Scientist: The target is an acyl carrier protein from Desulfovibrio, with this sequence: MSVDIKALQQALKDAGIAPANGGEWLADVPLLRQGLDSIDFPAFIALLEDRFKVSISDAEMMRLRTLNDFAAFLDGKAG

The starting antibody Fv, numbered sequentially along each chain, is: VH: EVQLVESGGGLVQPGGSLKLSCAASGFDDTDYIIHWVRQASGKGLEWVGRIMPKLLGYATAYAASMRGRLTISRDDSKNTAFLQMNSLKSDDTAMYYCVITDEDFKMQWGQGTLVTVSS VL: DIVMTQSPLSLSVTPGEPASISCRSSQSLVLSNGKSDLEWYLQKPGQSPQPLIYLASNRESGVPDRFSGSGSGTDFTLKIIRVEAEDAGTYYCMQSSKIPATFGQGTRLEIK

Predicted starting complex, target first:
Amino acid sequence: MSVDIKALQQALKDAGIAPANGGEWLADVPLLRQGLDSIDFPAFIALLEDRFKVSISDAEMMRLRTLNDFAAFLDGKAG
Amino acid sequence: EVQLVESGGGLVQPGGSLKLSCAASGFDDTDYIIHWVRQASGKGLEWVGRIMPKLLGYATAYAASMRGRLTISRDDSKNTAFLQMNSLKSDDTAMYYCVITDEDFKMQWGQGTLVTVSS
Amino acid sequence: DIVMTQSPLSLSVTPGEPASISCRSSQSLVLSNGKSDLEWYLQKPGQSPQPLIYLASNRESGVPDRFSGSGSGTDFTLKIIRVEAEDAGTYYCMQSSKIPATFGQGTRLEIK
Repeated sequence: MSVDIKALQQALKDAGIAPANGGEWLADVPLLRQGLDSIDFPAFIALLEDRFKVSISDAEMMRLRTLNDFAAFLDGKAG
Repeated sequence: EVQLVESGGGLVQPGGSLKLSCAASGFDDTDYIIHWVRQASGKGLEWVGRIMPKLLGYATAYAASMRGRLTISRDDSKNTAFLQMNSLKSDDTAMYYCVITDEDFKMQWGQGTLVTVSS
Repeated sequence: DIVMTQSPLSLSVTPGEPASISCRSSQSLVLSNGKSDLEWYLQKPGQSPQPLIYLASNRESGVPDRFSGSGSGTDFTLKIIRVEAEDAGTYYCMQSSKIPATFGQGTRLEIK
């Protein structure tokens, strides 16, 4: 299954996480610059691990800054 | 040149506390994971815990055997990590290493600092 | 927890002969890039562990090419083509893909 940005935006919404600008999450901007905080980031990771049935290692996590990064990562893991 | 230097080890009585430091130098930034690993004399290596970089909220994780007795923290302005150990027991006697993992999965180890818990 | 199992636990080798150390994990260590997150370390007496191999098969900088790592998923091997006296020590495999990070029990390599 191809992971698209809308699915990731929905996952953020399902986790109760809204962007600081009040609109939608931009795909090519770091999530932390859009208002994702240190409490929300682990919650988002846990949701993605459960929804996509993947494990995200600590080292892999350090490269996941934008929704585009997550989409590319999940496409590589999703079988 | 990248270096990790631990300090703060020493002799402490059971029930006591110690704060270990890990000074990092030669890194371009602080975007790395900092782990603590210990090794009792003549024994294998045991992961103790880690702290994530700022971009991941400094999130901590600890080994189950150590949960509730440890606090890992870091001060990025000084490139230093800390391991606060409380309620120390004799079986906490070990060499304690700090270890850094970068985004390329490479690890750097310090030389260790010895903690001895004895009456 | 991922259990890391090394074999043998002790190995005595004549200088110039090959050595082989096995490491097995209780769960797959495969990352999204297809590589396995498995490290090998050498700890010489009185020293901290020194990195040898990362991502199962990549030699760390400065590690002689007589060391090689292979395997993927759950079964991994460290090989030394011709053992030298400086290779004596205890070898550990390690995974850090899942919390807690875990190590094998170690393999003591002695030079005859």

Colleague: All structures here, and every judgment of whether a change helps, harms or leaves binding alone, are computed rather than measured.

Scientist: What happens with heavy Y32M, L55V and T101I, plus light K98T?

Colleague: That design is a poorer predicted binder than the start. Neither has a reliable placement on the target, so contacts can't explain the difference. We keep the starting sequence.

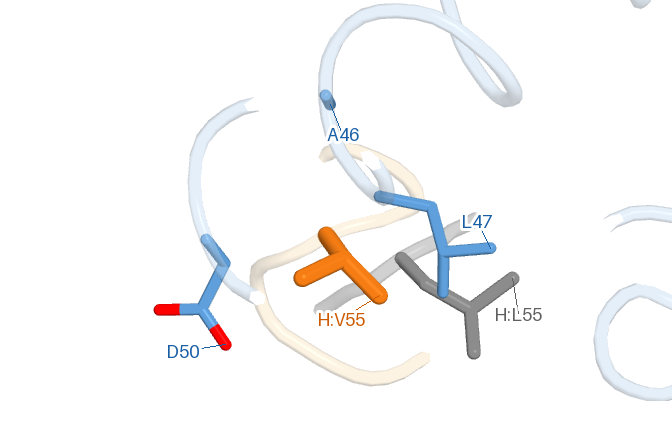
Heavy L55V near target A46, L47 and D50, with the old binder laid onto the new pose; the old side chain is gray, the new one orange and target residues blue. Dashes in these pictures mark polar contacts in a single prediction; the description keeps to bonds found in a majority of the models.

Scientist: And heavy D31S and L55Y with light L31F and S97N?

Colleague: Predicted affinity is lower than for the start. The binding mode remains uncertain and no single change can be blamed, so all four are dropped.

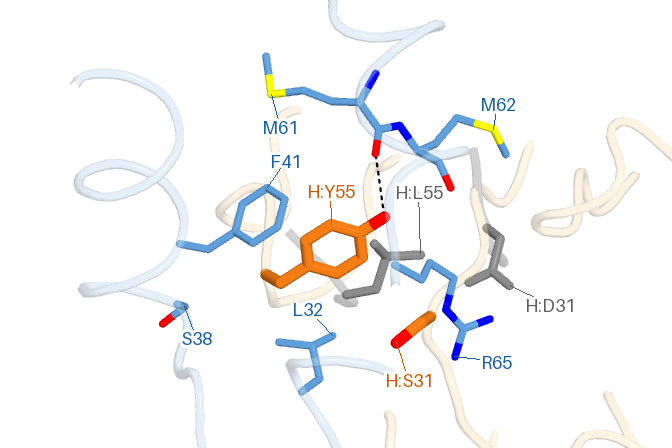
Heavy L55Y and D31S, shown with target L32, S38, F41, M61, M62 and R65.

Scientist: What about heavy L55F alone?

Colleague: It is predicted to strengthen binding and becomes the best design so far. With leucine at this CDR-H2 position the complex was ill-defined; now it settles, with phenylalanine against target M62 and R65. A flat ring probably suits the methionine and the arginine's long side chain. Valine and tyrosine appeared here only alongside other changes, so their own effects are unknown.

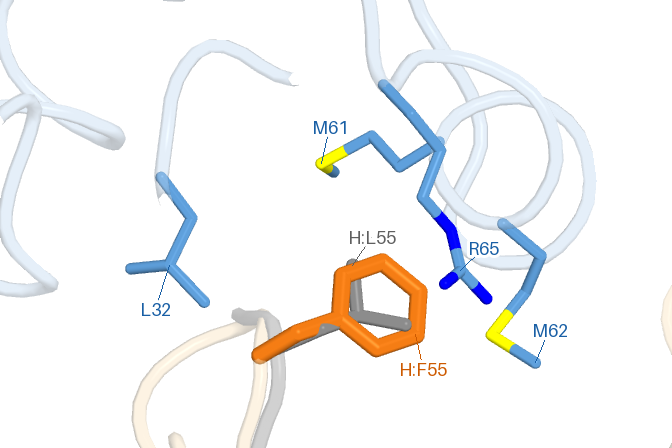
Heavy L55F with target L32, M61, M62 and R65.

Scientist: How does the charge reversal heavy E103K fare on that background?

Colleague: Predicted binding is about the same, and it isn't adopted. Both residues make a backbone hydrogen bond from CDR-H3 to target R63. Lysine puts a positive charge near that arginine, but the bond needs no particular side chain, which may explain the tolerance.

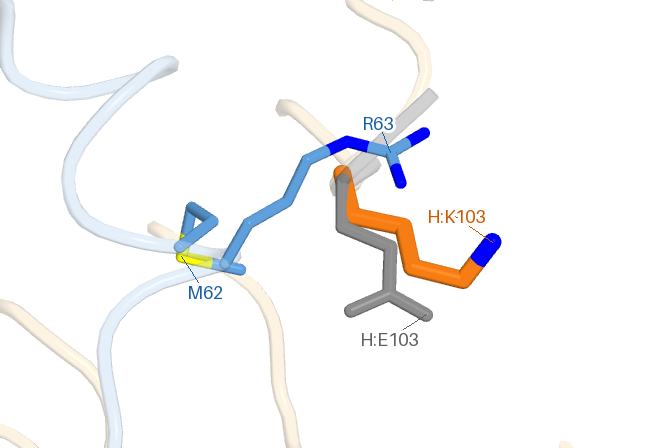
Heavy E103K beside target M62 and R63.

Scientist: Suppose we make heavy M52N, in CDR-H2.

Colleague: The design is predicted to bind worse, so methionine stays. It lies against target D58 and M61, whereas with asparagine the antibody has no dependable pose. A shorter, polar side chain probably can't fill the same space.

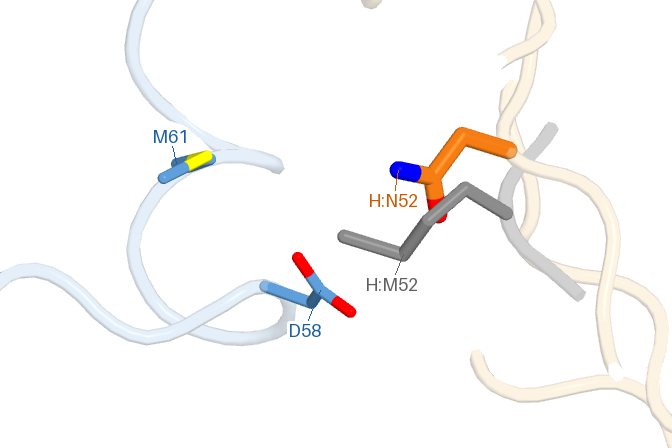
Heavy M52N with target D58 and M61.

Scientist: And heavy I33Y, in CDR-H1?

Colleague: Predicted affinity is far lower, and we keep isoleucine. It nestles against D58 and M62 on a target helix, and tyrosine leaves the docking uncertain. My inference is that the ring is too bulky for this spot.

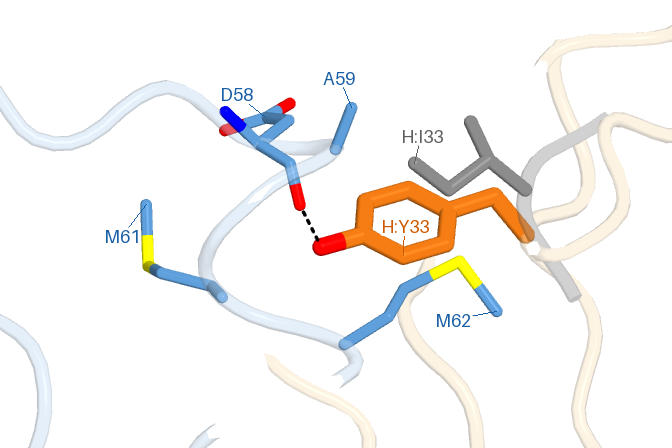
Heavy I33Y with target D58, A59, M61 and M62.

Scientist: What does heavy G57N do?

Colleague: It leaves predicted binding essentially unchanged. Glycine in CDR-H2 only grazes S38 in a target loop, while asparagine rests against it. That extra contact seems too modest to matter, and the change isn't kept.

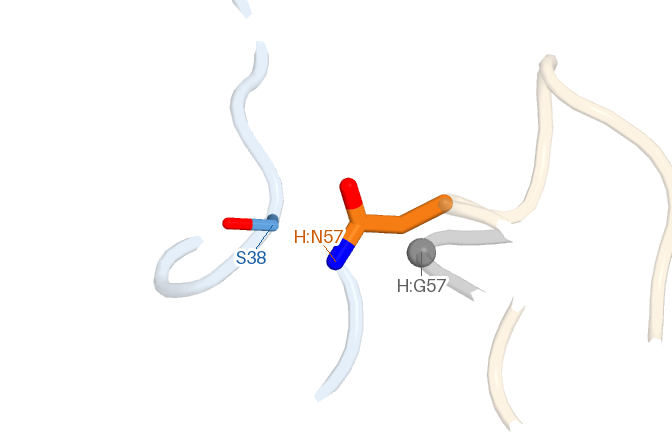
Heavy G57N next to target S38.

Scientist: How about heavy F105Y?

Colleague: Predicted affinity holds level, so phenylalanine remains. Either ring in this CDR-H3 position sits against target A59, and the added hydroxyl gains no evident partner.

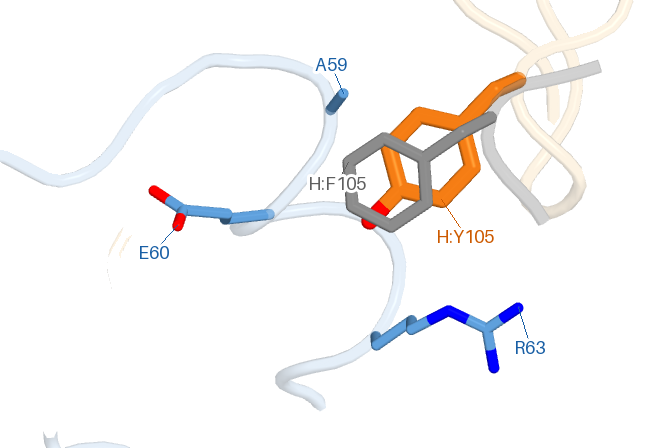
Heavy F105Y with target A59, E60 and R63.

Scientist: And heavy L56N, in CDR-H2?

Colleague: It is predicted to bind about as well. Leucine touches the target's hydrophobic F41, M61 and M62. Asparagine keeps the F41 contact and trades the methionine packing for a hydrogen bond to the M61 backbone, apparently an even exchange. The best design so far still carries only heavy L55F.

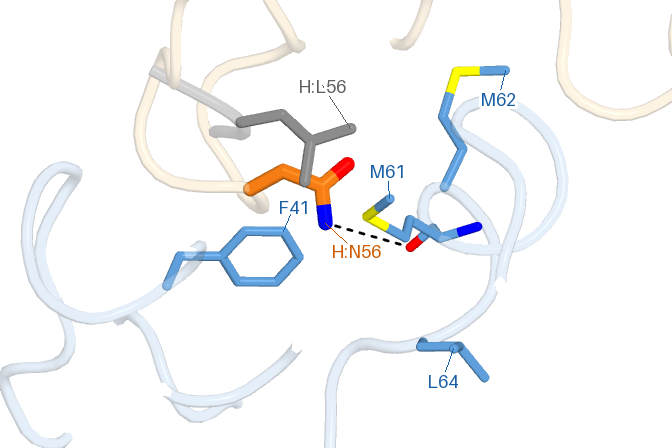
Heavy L56N with target F41, M61, M62 and L64.

Scientist: What if heavy R50H, M52Y, E103G and D104E come together?

Colleague: They are predicted to destabilize the complex, and none is kept. Beforehand, heavy R50 forms a salt bridge with target D58, and heavy D104 one with target R63. Heavy M52 lies against D58 and M61, and heavy E103 has its backbone bond to R63. Afterward there is no trustworthy pose. Histidine is shorter than arginine and mostly uncharged, so it could break the D58 bridge, but the four effects can't be separated.

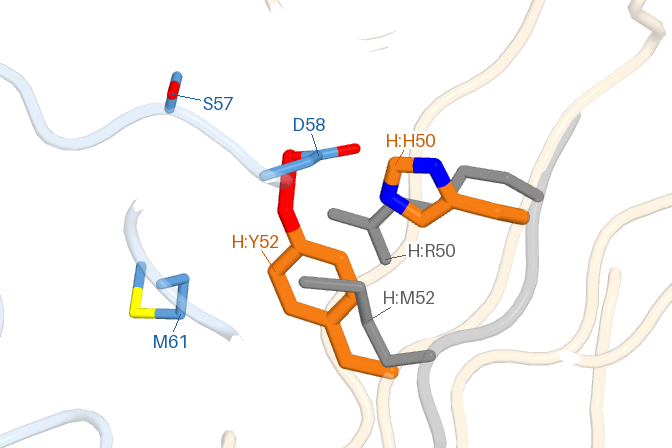
Heavy M52Y and R50H with target S57, D58 and M61.

Scientist: What comes of heavy G57Y?

Colleague: This is a better predicted binder, and it takes over as the best design so far. Where glycine just brushed target S38, tyrosine spreads across L32, L36, D37, S38 and F41 and hydrogen-bonds to the L36 backbone. The large ring seems to reach a partly hydrophobic patch that asparagine could not.

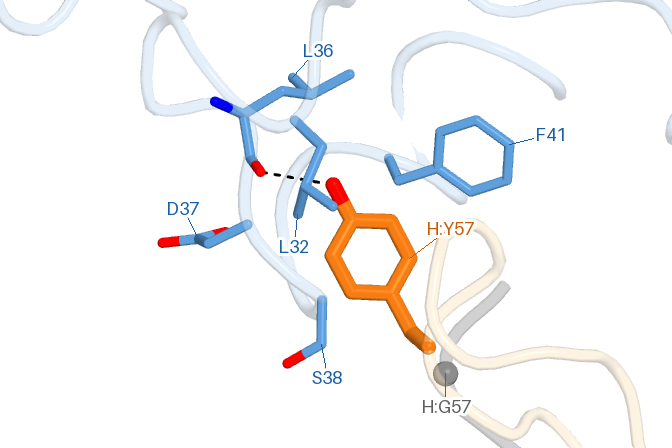
Heavy G57Y with target L32, L36, D37, S38 and F41.

Scientist: And light S32Q, in CDR-L1?

Colleague: Predicted affinity is higher, so it is carried forward. Both residues make a backbone hydrogen bond to target E60 and lie against F73. Glutamine gives up serine's other bond to E60 and its contact with K77, but gains a hydrogen bond to the backbone of target L74. Its longer reach may allow a better-placed bond, though the contacts alone don't show why the trade pays.

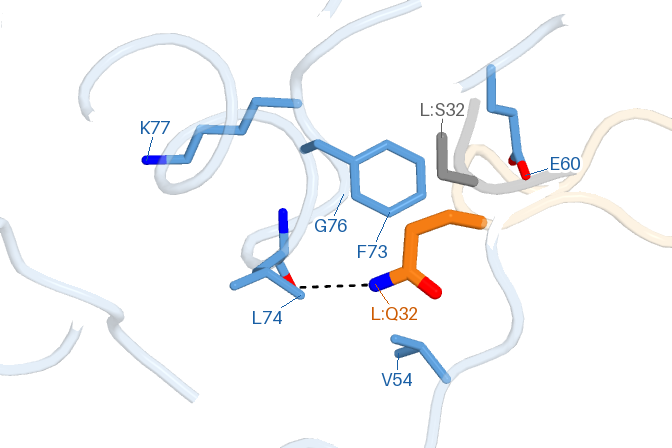
Light S32Q with target V54, E60, F73, L74, G76 and K77.

Scientist: What about light K35D in the same loop?

Colleague: It makes no real difference to predicted binding and is left out. Lysine only skims G79, the target's last residue, and aspartate has no persistent contact. Charge seems to matter little at this fringe.

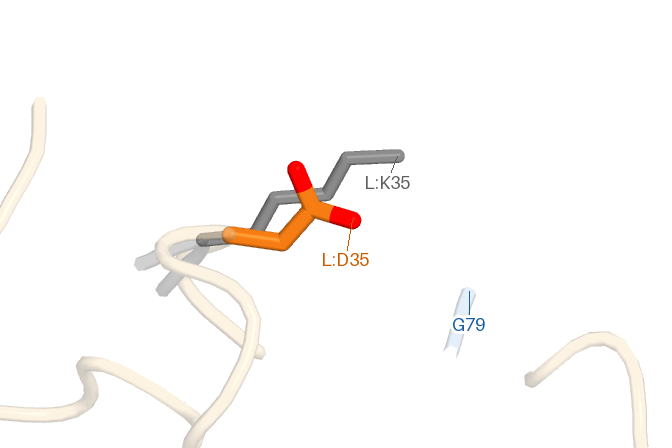
Light K35D near target G79.

Scientist: How do heavy T101V, E103K and M107Q do together with light S97K?

Colleague: The set is predicted to stabilize the complex, and all four enter the best design so far. Heavy K103 keeps the backbone bond to target R63 and now leans on M62, despite the nearby like charge. Before and after, heavy 101 only grazes M62, light 97 only grazes target S57, and heavy 107 has no lasting contact. Light K98 loses a hydrogen bond to target S55. The new M62 contact may help, but E103K alone was neutral earlier, so no single change gets the credit.

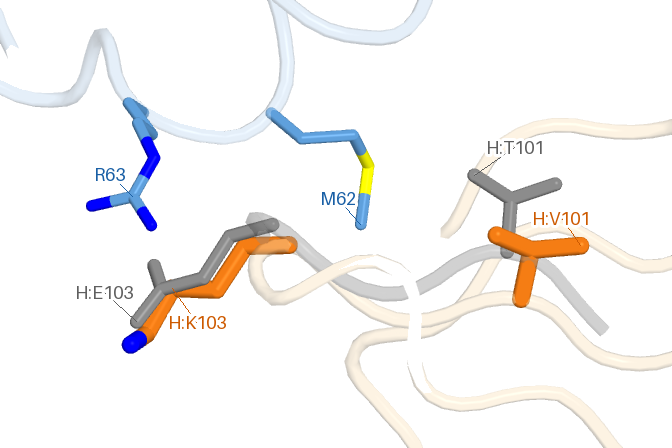
Heavy E103K and T101V with target M62 and R63.

Scientist: And if heavy Y57G restores the glycine?

Colleague: That is predicted to weaken binding, so tyrosine stays. The contacts across target L32, L36, D37, S38 and F41 shrink to a faint touch on S38, and the bond to L36 disappears. Tyrosine therefore appears to help in this background too.

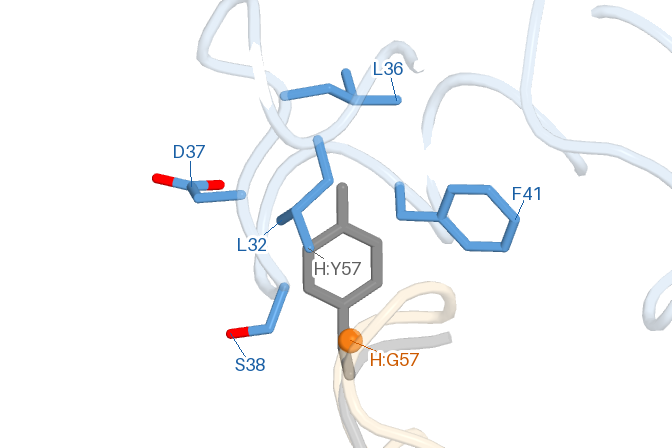
Heavy Y57G with target L32, L36, D37, S38 and F41.

Scientist: Which design is best overall?

Colleague: The one with heavy L55F, G57Y, T101V, E103K and M107Q, and light S32Q and S97K. It is a far better predicted binder than the start, with a confidently modelled interface. Its sequence is: VH: EVQLVESGGGLVQPGGSLKLSCAASGFDDTDYIIHWVRQASGKGLEWVGRIMPKFLYYATAYAASMRGRLTISRDDSKNTAFLQMNSLKSDDTAMYYCVIVDKDFKQQWGQGTLVTVSS VL: DIVMTQSPLSLSVTPGEPASISCRSSQSLVLQNGKSDLEWYLQKPGQSPQPLIYLASNRESGVPDRFSGSGSGTDFTLKIIRVEAEDAGTYYCMQSKKIPATFGQGTRLEIK

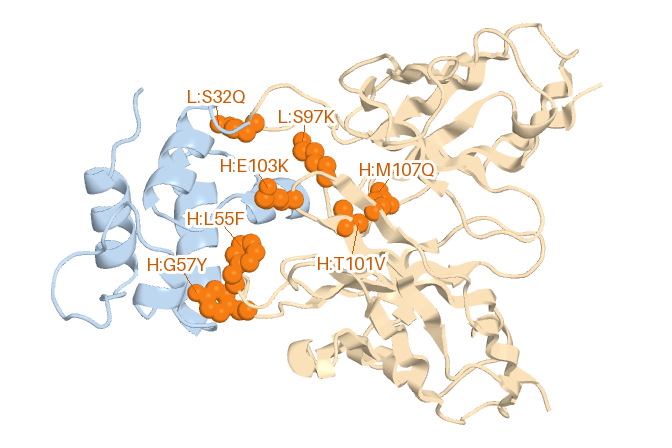
The whole final complex, with the target pale blue, the binder pale orange and side chains that differ from the start as orange spheres.

Scientist: So what does this target want from a binder?

Colleague: The predictions favor nonpolar cover for the target helix from D58 to R63, especially M62, which meets heavy I33, P53, F55, L56 and K103. Heavy M52 rests on D58, and heavy F105 on A59. The clearest preferences are for phenylalanine at heavy 55 and tyrosine at heavy 57, the latter reaching the L36 to S38 loop and neighboring L32 and F41.

Opposite charges frame this core: heavy R50 pairs with target D58, heavy D104 with R63, and heavy D31 with R65, though none was changed alone. Light L31 lies against target E60, and light 32 favors glutamine, bonding to the L74 backbone.

There is latitude for asparagine at heavy 56, tyrosine at heavy 105, and either charge at heavy 103 or light 35. The predictions argue against a bulky ring at heavy 33, a short polar residue at heavy 52, glycine at heavy 57, and changing the salt-bridging residues and their neighbors all at once.